Q: The target is a bacterial YCII-related domain-containing protein: MYILNISYSQAPAAVQPYIPSHGAWVKQHIDDGSFLFAGPKKSGLGGMILASAMPKPALLALLAGDSYVQADVADYQIAEFDCKIAARTLESLLSAA

The starting binder is an antibody Fv: VH: QVQLQESGPGLVKPSETLSLTCTVSGFSDDLNRVHWVRQAPGKGLEWLGVIHLGVYTKYNTPFTSRLTISVDTSKNQFSLKLSSVTAADTAVYYCARPSPGGRVHWGQGTLVTVSS VL: EIVLTQSPDFQSVTPKEKVTITCRASQSVGKSLHWYQQKPDQSPKLLIKHASELMSGIPSRFSGSGSGTDFTLTINSLEAEDAATYYCQQTNSFPRTFGQGTKLEIK

Computed backbone of the complex, before any changes:
């Protein structure tokens, strides 16, 4: 699984034109199961996404569709991890031992 | 501490392909983002293109038919290939990597001369 | 393509003088305008990002201002080490573009 930490790399005003298309792209991938949840950072300068397990090349190809990437207005910091402990309602996310 | 270093042949014949690598070292995020910029002798800076996340590329308009920017993630190496070169492509070539917090790391640059 | 026009192209200056360099964009770039310093045989060095944000480690004699199409880099008390070529860069639009440069020399 992946934690996607998105940080603006341009002034907030330069990011504004891309917020609607970015939001629609996030929702599309929530709806198809590639993303599990997402939200804005409290700083107001980016967001966080939890992405499902997938091969890293597939994740990077999916991220190329983000308007933030295409316009170069944000950076992705990507942390890959195995889900080994989960709350009862999230047990379907557990990785194999 | 991120460091970038360009490498490649210093001399390329006209009509051939200029091929450069940018090796990134030091601990960095997974963005694999690099810009390429060149500077002809005595001239200003010219933005060539960017590769982002190893999969998204954007090129400056005059170069769209001749320029390829790629990455080999196993070697942490970025590549630039410029085909059908002429004397006008003689320049110092730089790779540059923006990082979170707004700092931009530049390589030292490498001179490529296009001559018979 | 957004064209950046710097002024002046060249200036010979006395130490301790105030120096002003301007950058005019052919279209609005908001605050997505950055200033670089380049000394001979060196890579460009980012001085100011987003029109006015001074980078860490850059002396406070450097400042930037502007928004939209008109931008200014100011060096309040020039030092000999400030002899260099200065470039503005916009990142509002693709392609990324640079100004033609302003060369400062010490008298």

Where do they meet?

A: Heavy-chain CDR-H2 lies against a hydrophobic patch formed by the target's helical L60, L63 and V69 and strand residue Y76. Heavy-chain R33 pairs with target D72 and D75, while the light chain reaches target Q10, A11, A71 and D72. Numbering is sequential along each chain. All structures and binding outcomes here are computational estimates, and none has been measured.

Q: What does heavy-chain D29E/L53T do?

A: D29 has no steady target contact, while L53 rests against target L60, L63, V69 and Y76. Predicted affinity falls, so the starting design remains the current lead. The variant has no reliable pose. A small, polar threonine probably suits the patch poorly, though the substitutions are not separated.

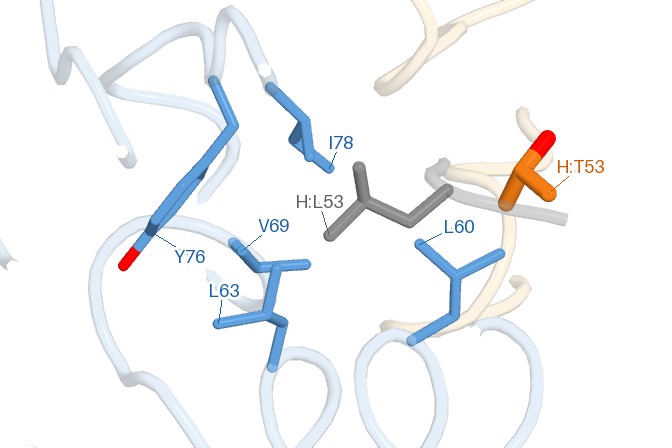
Heavy-chain L53T is overlaid on the earlier pose near target L60, V69 and Y76, with the old side chain gray, the new orange and target residues blue. The close-ups each come from a single predicted structure, whose polar contacts are dashed; the text counts only contacts that most of the models share.

Q: What about heavy-chain D30S with light-chain F94Y?

A: D30 grazes target I78, and F94 lies against target A71 and D72. Computed binding goes down. The complex cannot be modelled with confidence, leaving the cause open.

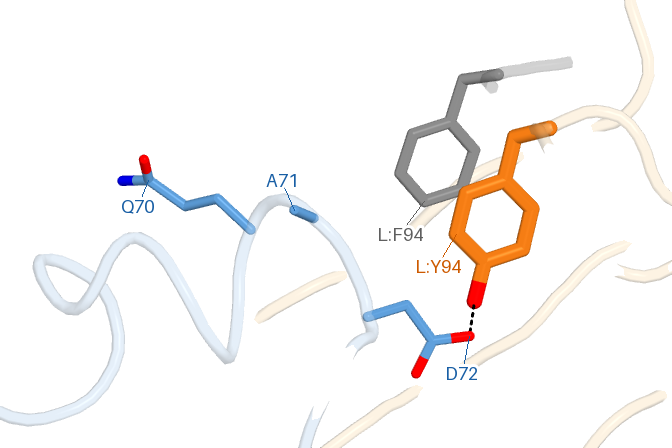
Light-chain F94Y is shown with target Q70, A71 and D72.

Q: And heavy-chain P100V with light-chain F94Y?

A: P100, in CDR-H3, brushes target D75 and Q77, while F94 meets target A71 and D72. Again predicted affinity falls, without a dependable pose. The shared F94Y suggests that an added hydroxyl is unwelcome there, but neither variant isolates it.

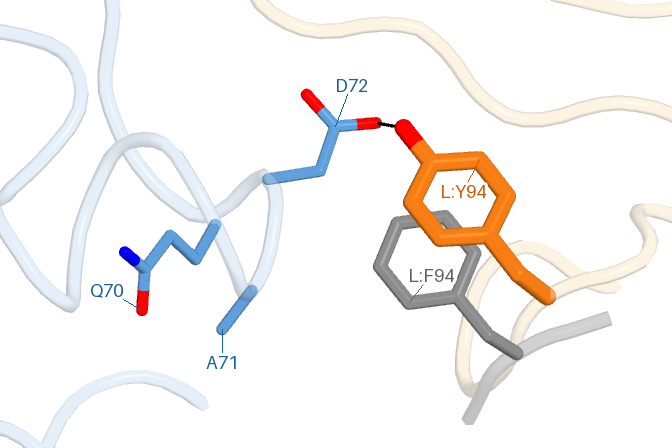
Target Q70, A71 and D72 appear beside light-chain F94Y.

Q: How does heavy-chain L31I/V55T fare?

A: L31 makes no lasting contact, and V55 sits against target L60 and A64. Predicted affinity is about the same, and the current lead stays. T55 only skims those residues, and heavy-chain L53 loses target Y76. This edge of the patch seems to tolerate a polar group.

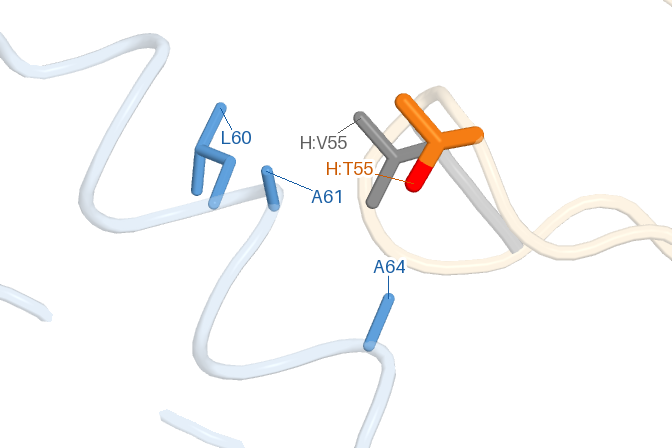
Heavy-chain V55T is shown with target L60, A61 and A64.

Q: What if heavy-chain L31I comes with light-chain S93T?

A: Neither original residue steadily engages the target. Computed binding holds roughly level, and the pair is not kept. The replacements also stay out of contact, which may explain it, although heavy-chain N32 now meets target Y76.

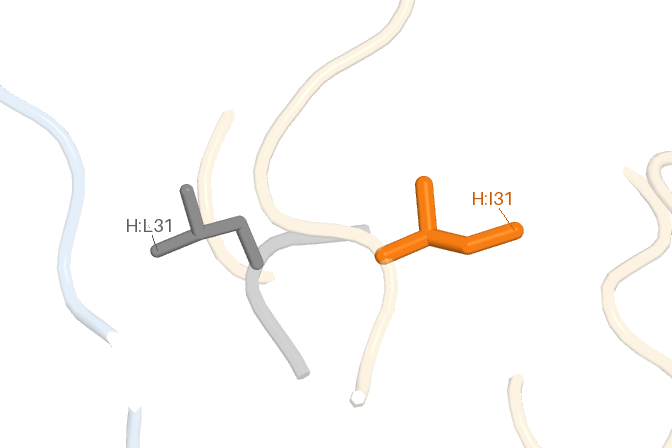
Heavy-chain L31I is shown with the old binder overlaid on the new pose and no target residue close enough to draw.

Q: What happens with heavy-chain L53F and light-chain N92K?

A: L53 contacts target L60, L63, V69 and Y76, and N92 grazes target Q10. Predicted affinity rises, making this the current lead. F53 meets the same four residues, while K92 has no steady partner. Heavy-chain L31 gains target L60 and heavy-chain H52 gains target D72, though heavy-chain V55 and Y56 lose contacts. The larger ring plausibly fills the patch better, but this pair alone cannot assign credit.

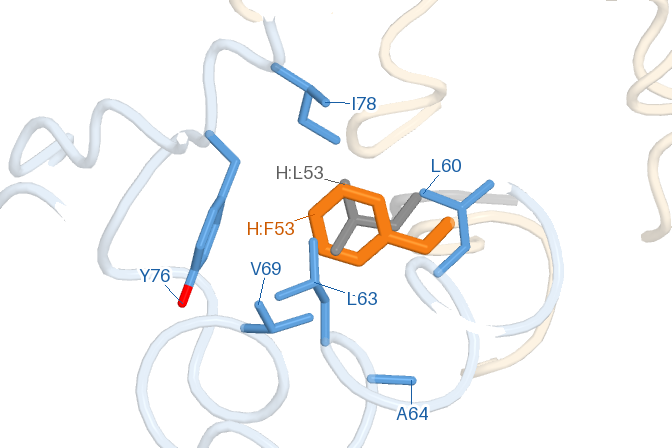
Heavy-chain L53F is shown with target L60, L63, V69 and Y76.

Q: What about heavy-chain F53Y alone?

A: F53 covers that four-residue patch. Computed binding goes down. Tyrosine keeps those contacts and adds a hydrogen bond to the backbone of target Y76, while heavy-chain L31 loses target L60. The new bond may not repay the cost of taking a hydroxyl out of water.

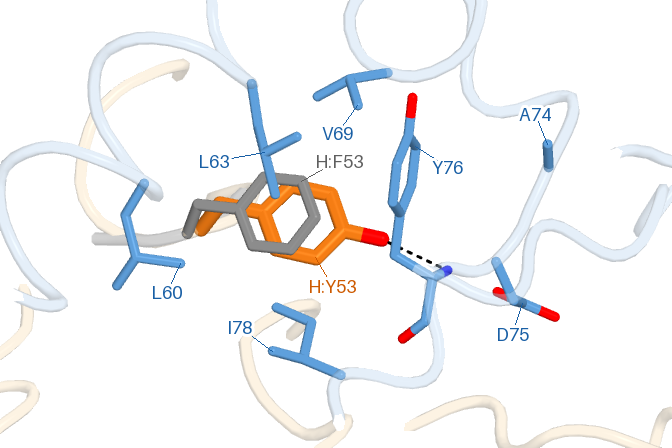
Heavy-chain F53Y appears among target L60, L63, V69 and Y76.

Q: And heavy-chain F53L with light-chain S32N?

A: F53 occupies the hydrophobic patch, and S32 hydrogen-bonds to target Q10. Predicted affinity falls. With no trustworthy pose, either the lost ring or a disturbed hydrogen bond could be responsible.

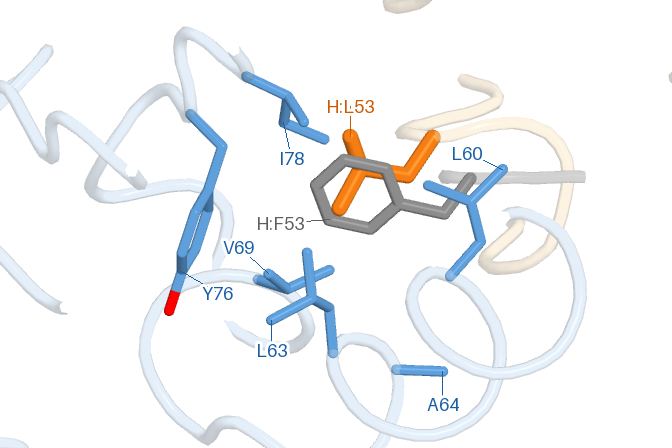
Heavy-chain F53L is shown with target L60, L63, V69 and Y76.

Q: What does heavy-chain F53H give?

A: It replaces the ring lying on target L60, L63, V69 and Y76, and computed binding goes down sharply. No reliable pose emerges. Histidine is aromatic but smaller and more polar, probably a poor match for these neighbours.

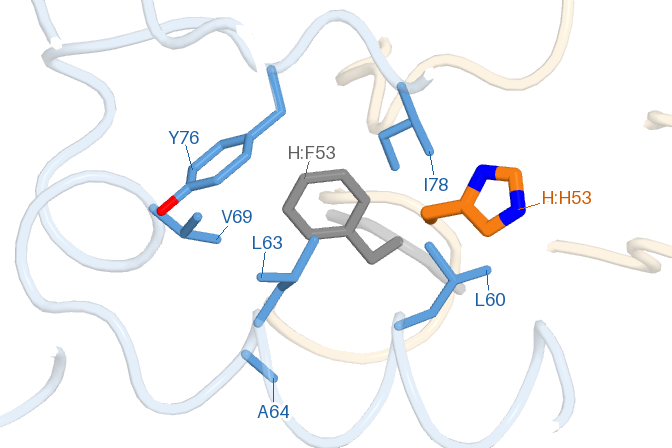
Target L60, L63, V69 and Y76 are drawn around heavy-chain F53H.

Q: How about light-chain R96W?

A: R96, in CDR-L3, lies against target D72 and forms a salt bridge with it. Predicted affinity rises, and the variant becomes the current lead. W96 still touches D72, which gains a hydrogen bond from heavy-chain H35. Light-chain H50 picks up target A11, and light-chain T91 hydrogen-bonds to target Q10. The broad ring may seat the interface better while other residues satisfy the acid.

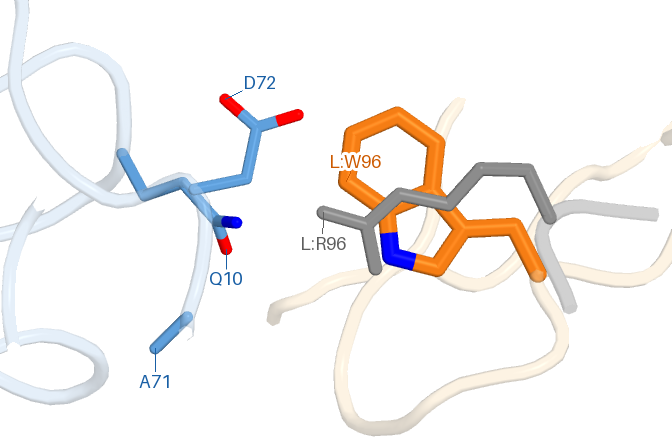
Light-chain R96W is shown with target Q10, A71 and D72.

Q: What does heavy-chain F53L do by itself?

A: F53 still spans all four patch residues. The fall in predicted affinity is large. Leucine reaches target L60, L63 and V69 but misses Y76, and several surrounding contacts shift. This isolates position 53 and suggests that the ring's reach matters.

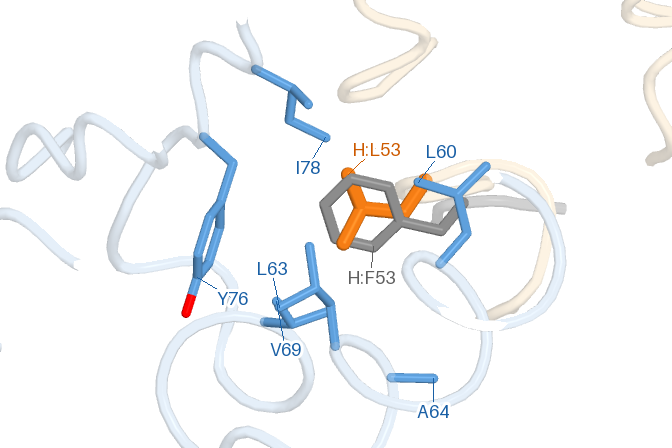
Heavy-chain F53L appears beside target L60, L63, V69 and Y76.

Q: And heavy-chain R33K?

A: R33 forms salt bridges with target D72 and D75 and hydrogen-bonds to target S9 and the A74 backbone. Computed binding goes down. Lysine keeps both salt bridges but neither hydrogen bond, so arginine's branched tip apparently supplies more than charge.

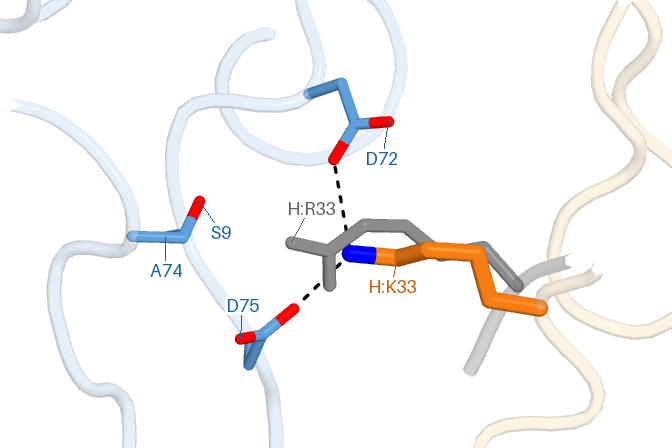
Heavy-chain R33K is shown with target S9, D72, A74 and D75.

Q: What comes of heavy-chain N32Q with light-chain T91D?

A: N32 nestles against target D75 and Y76, hydrogen-bonding to the former and to the latter's backbone. T91 makes two hydrogen bonds with target Q10. Predicted affinity falls. Q32 loses steady contact, and D91 retains only its backbone bond, so either loss could contribute.

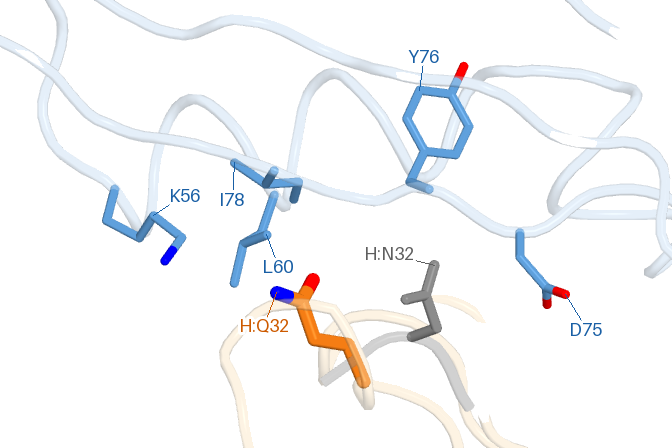
Heavy-chain N32Q is shown with target D75, Y76 and I78.

Q: What about heavy-chain D29W/N32Y?

A: In the current lead, D29 forms a salt bridge with target K56, and N32 bonds to target D75 and Y76. Computed binding goes down. W29 finds no steady partner, while Y32 rests on target L60 and I78. That packing seems not to make up for the lost polar contacts.

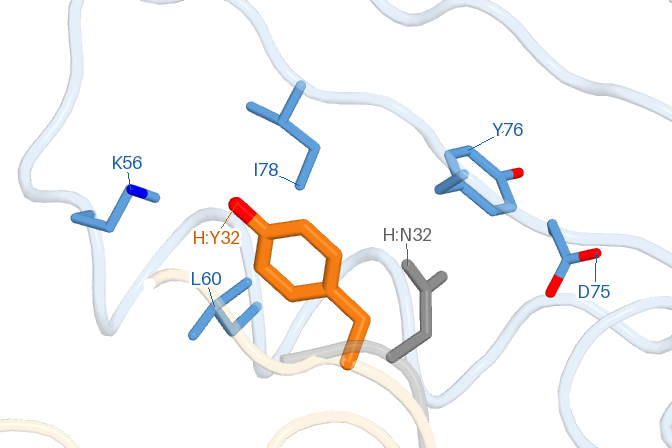
Heavy-chain N32Y appears with target L60, D75, Y76 and I78.

Q: How does heavy-chain F53V fare?

A: With valine replacing the ring on the hydrophobic patch, predicted affinity falls steeply. The pose is uncertain, but valine is probably too short to span the patch, despite being hydrophobic.

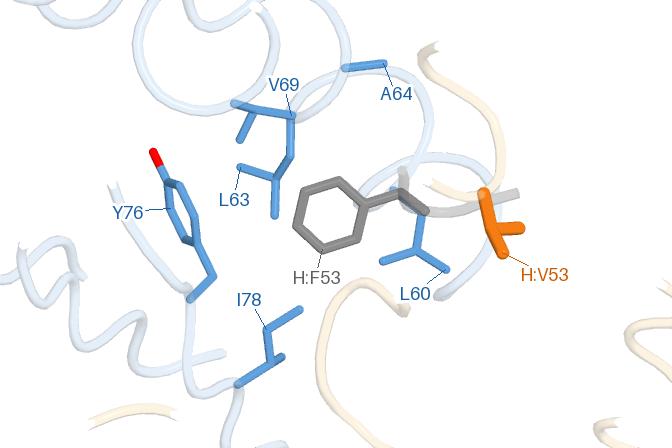
Heavy-chain F53V is shown with target L60, L63, V69 and Y76.

Q: And heavy-chain S99R with light-chain H50A?

A: S99 brushes target S9. H50 lies against target Q10 and A11 and hydrogen-bonds to the A11 backbone. Computed binding goes up substantially, and this becomes the current lead. R99 only grazes target S9 and D75, A50 skims A11, and heavy-chain V55 loses target A64, so the contacts do not explain the gain. Extra positive charge near D75 or relief of crowding might contribute, but neither substitution is isolated.

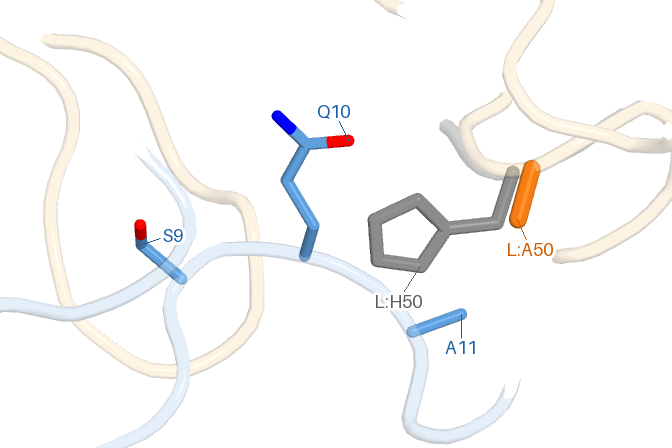
Light-chain H50A is shown with target S9, Q10 and A11.

Q: What does heavy-chain D30S/R103S do?

A: D30 sits near the similarly charged target D75, and R103 has no steady contact. Predicted affinity is essentially unchanged, so the current lead stays. Neither serine engages the target, and removing the apparent repulsion brings no evident benefit in this pair.

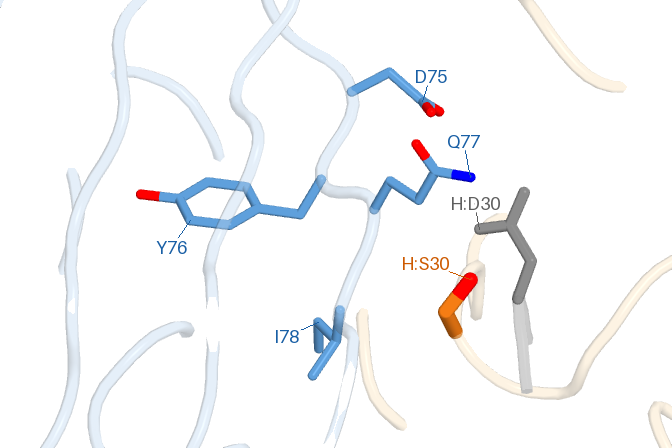
Heavy-chain D30S is shown with target D75, Y76, Q77 and I78.

Q: And heavy-chain R103S alone?

A: R103 lacks a steady target partner, and computed binding stays about level. Serine has none either and is not kept. This suggests that the previous pair hid no large opposing effects.

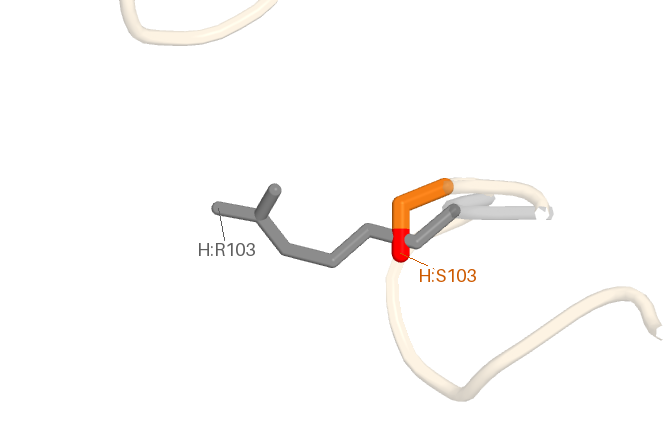
Heavy-chain R103S is shown with no target residue close enough to draw.

Q: Which design is best overall?

A: The one carrying heavy-chain L53F/S99R and light-chain H50A/N92K/R96W. Its predicted affinity is far above the start's, and its interface is modelled with confidence: VH: QVQLQESGPGLVKPSETLSLTCTVSGFSDDLNRVHWVRQAPGKGLEWLGVIHFGVYTKYNTPFTSRLTISVDTSKNQFSLKLSSVTAADTAVYYCARPRPGGRVHWGQGTLVTVSS VL: EIVLTQSPDFQSVTPKEKVTITCRASQSVGKSLHWYQQKPDQSPKLLIKAASELMSGIPSRFSGSGSGTDFTLTINSLEAEDAATYYCQQTKSFPWTFGQGTKLEIK

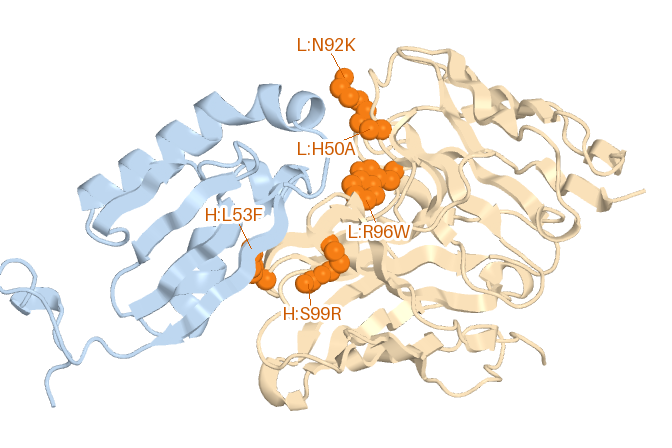
The whole final complex has the target pale blue, the binder pale orange and side chains that differ from the start as orange spheres.

Q: What does this target want from a binder?

A: The predictions favor phenylalanine at heavy-chain 53, across target L60, L63, V69 and Y76. Around target D72 and D75, they favor arginine at heavy-chain 33 for both charge and hydrogen bonds, and tryptophan at light-chain 96 for packing. Heavy-chain H35, H52 and R97 give those acids further polar partners, while light-chain T91 bonds to target Q10 and light-chain F94 covers target A71. Heavy-chain R99 and a small light-chain A50 are favored as a pair.

They argue against smaller or more polar residues at heavy-chain 53 and lysine at heavy-chain 33. Less firmly, since the evidence comes from paired substitutions, they also discourage enlarging heavy-chain N32 or putting tyrosine at light-chain 94.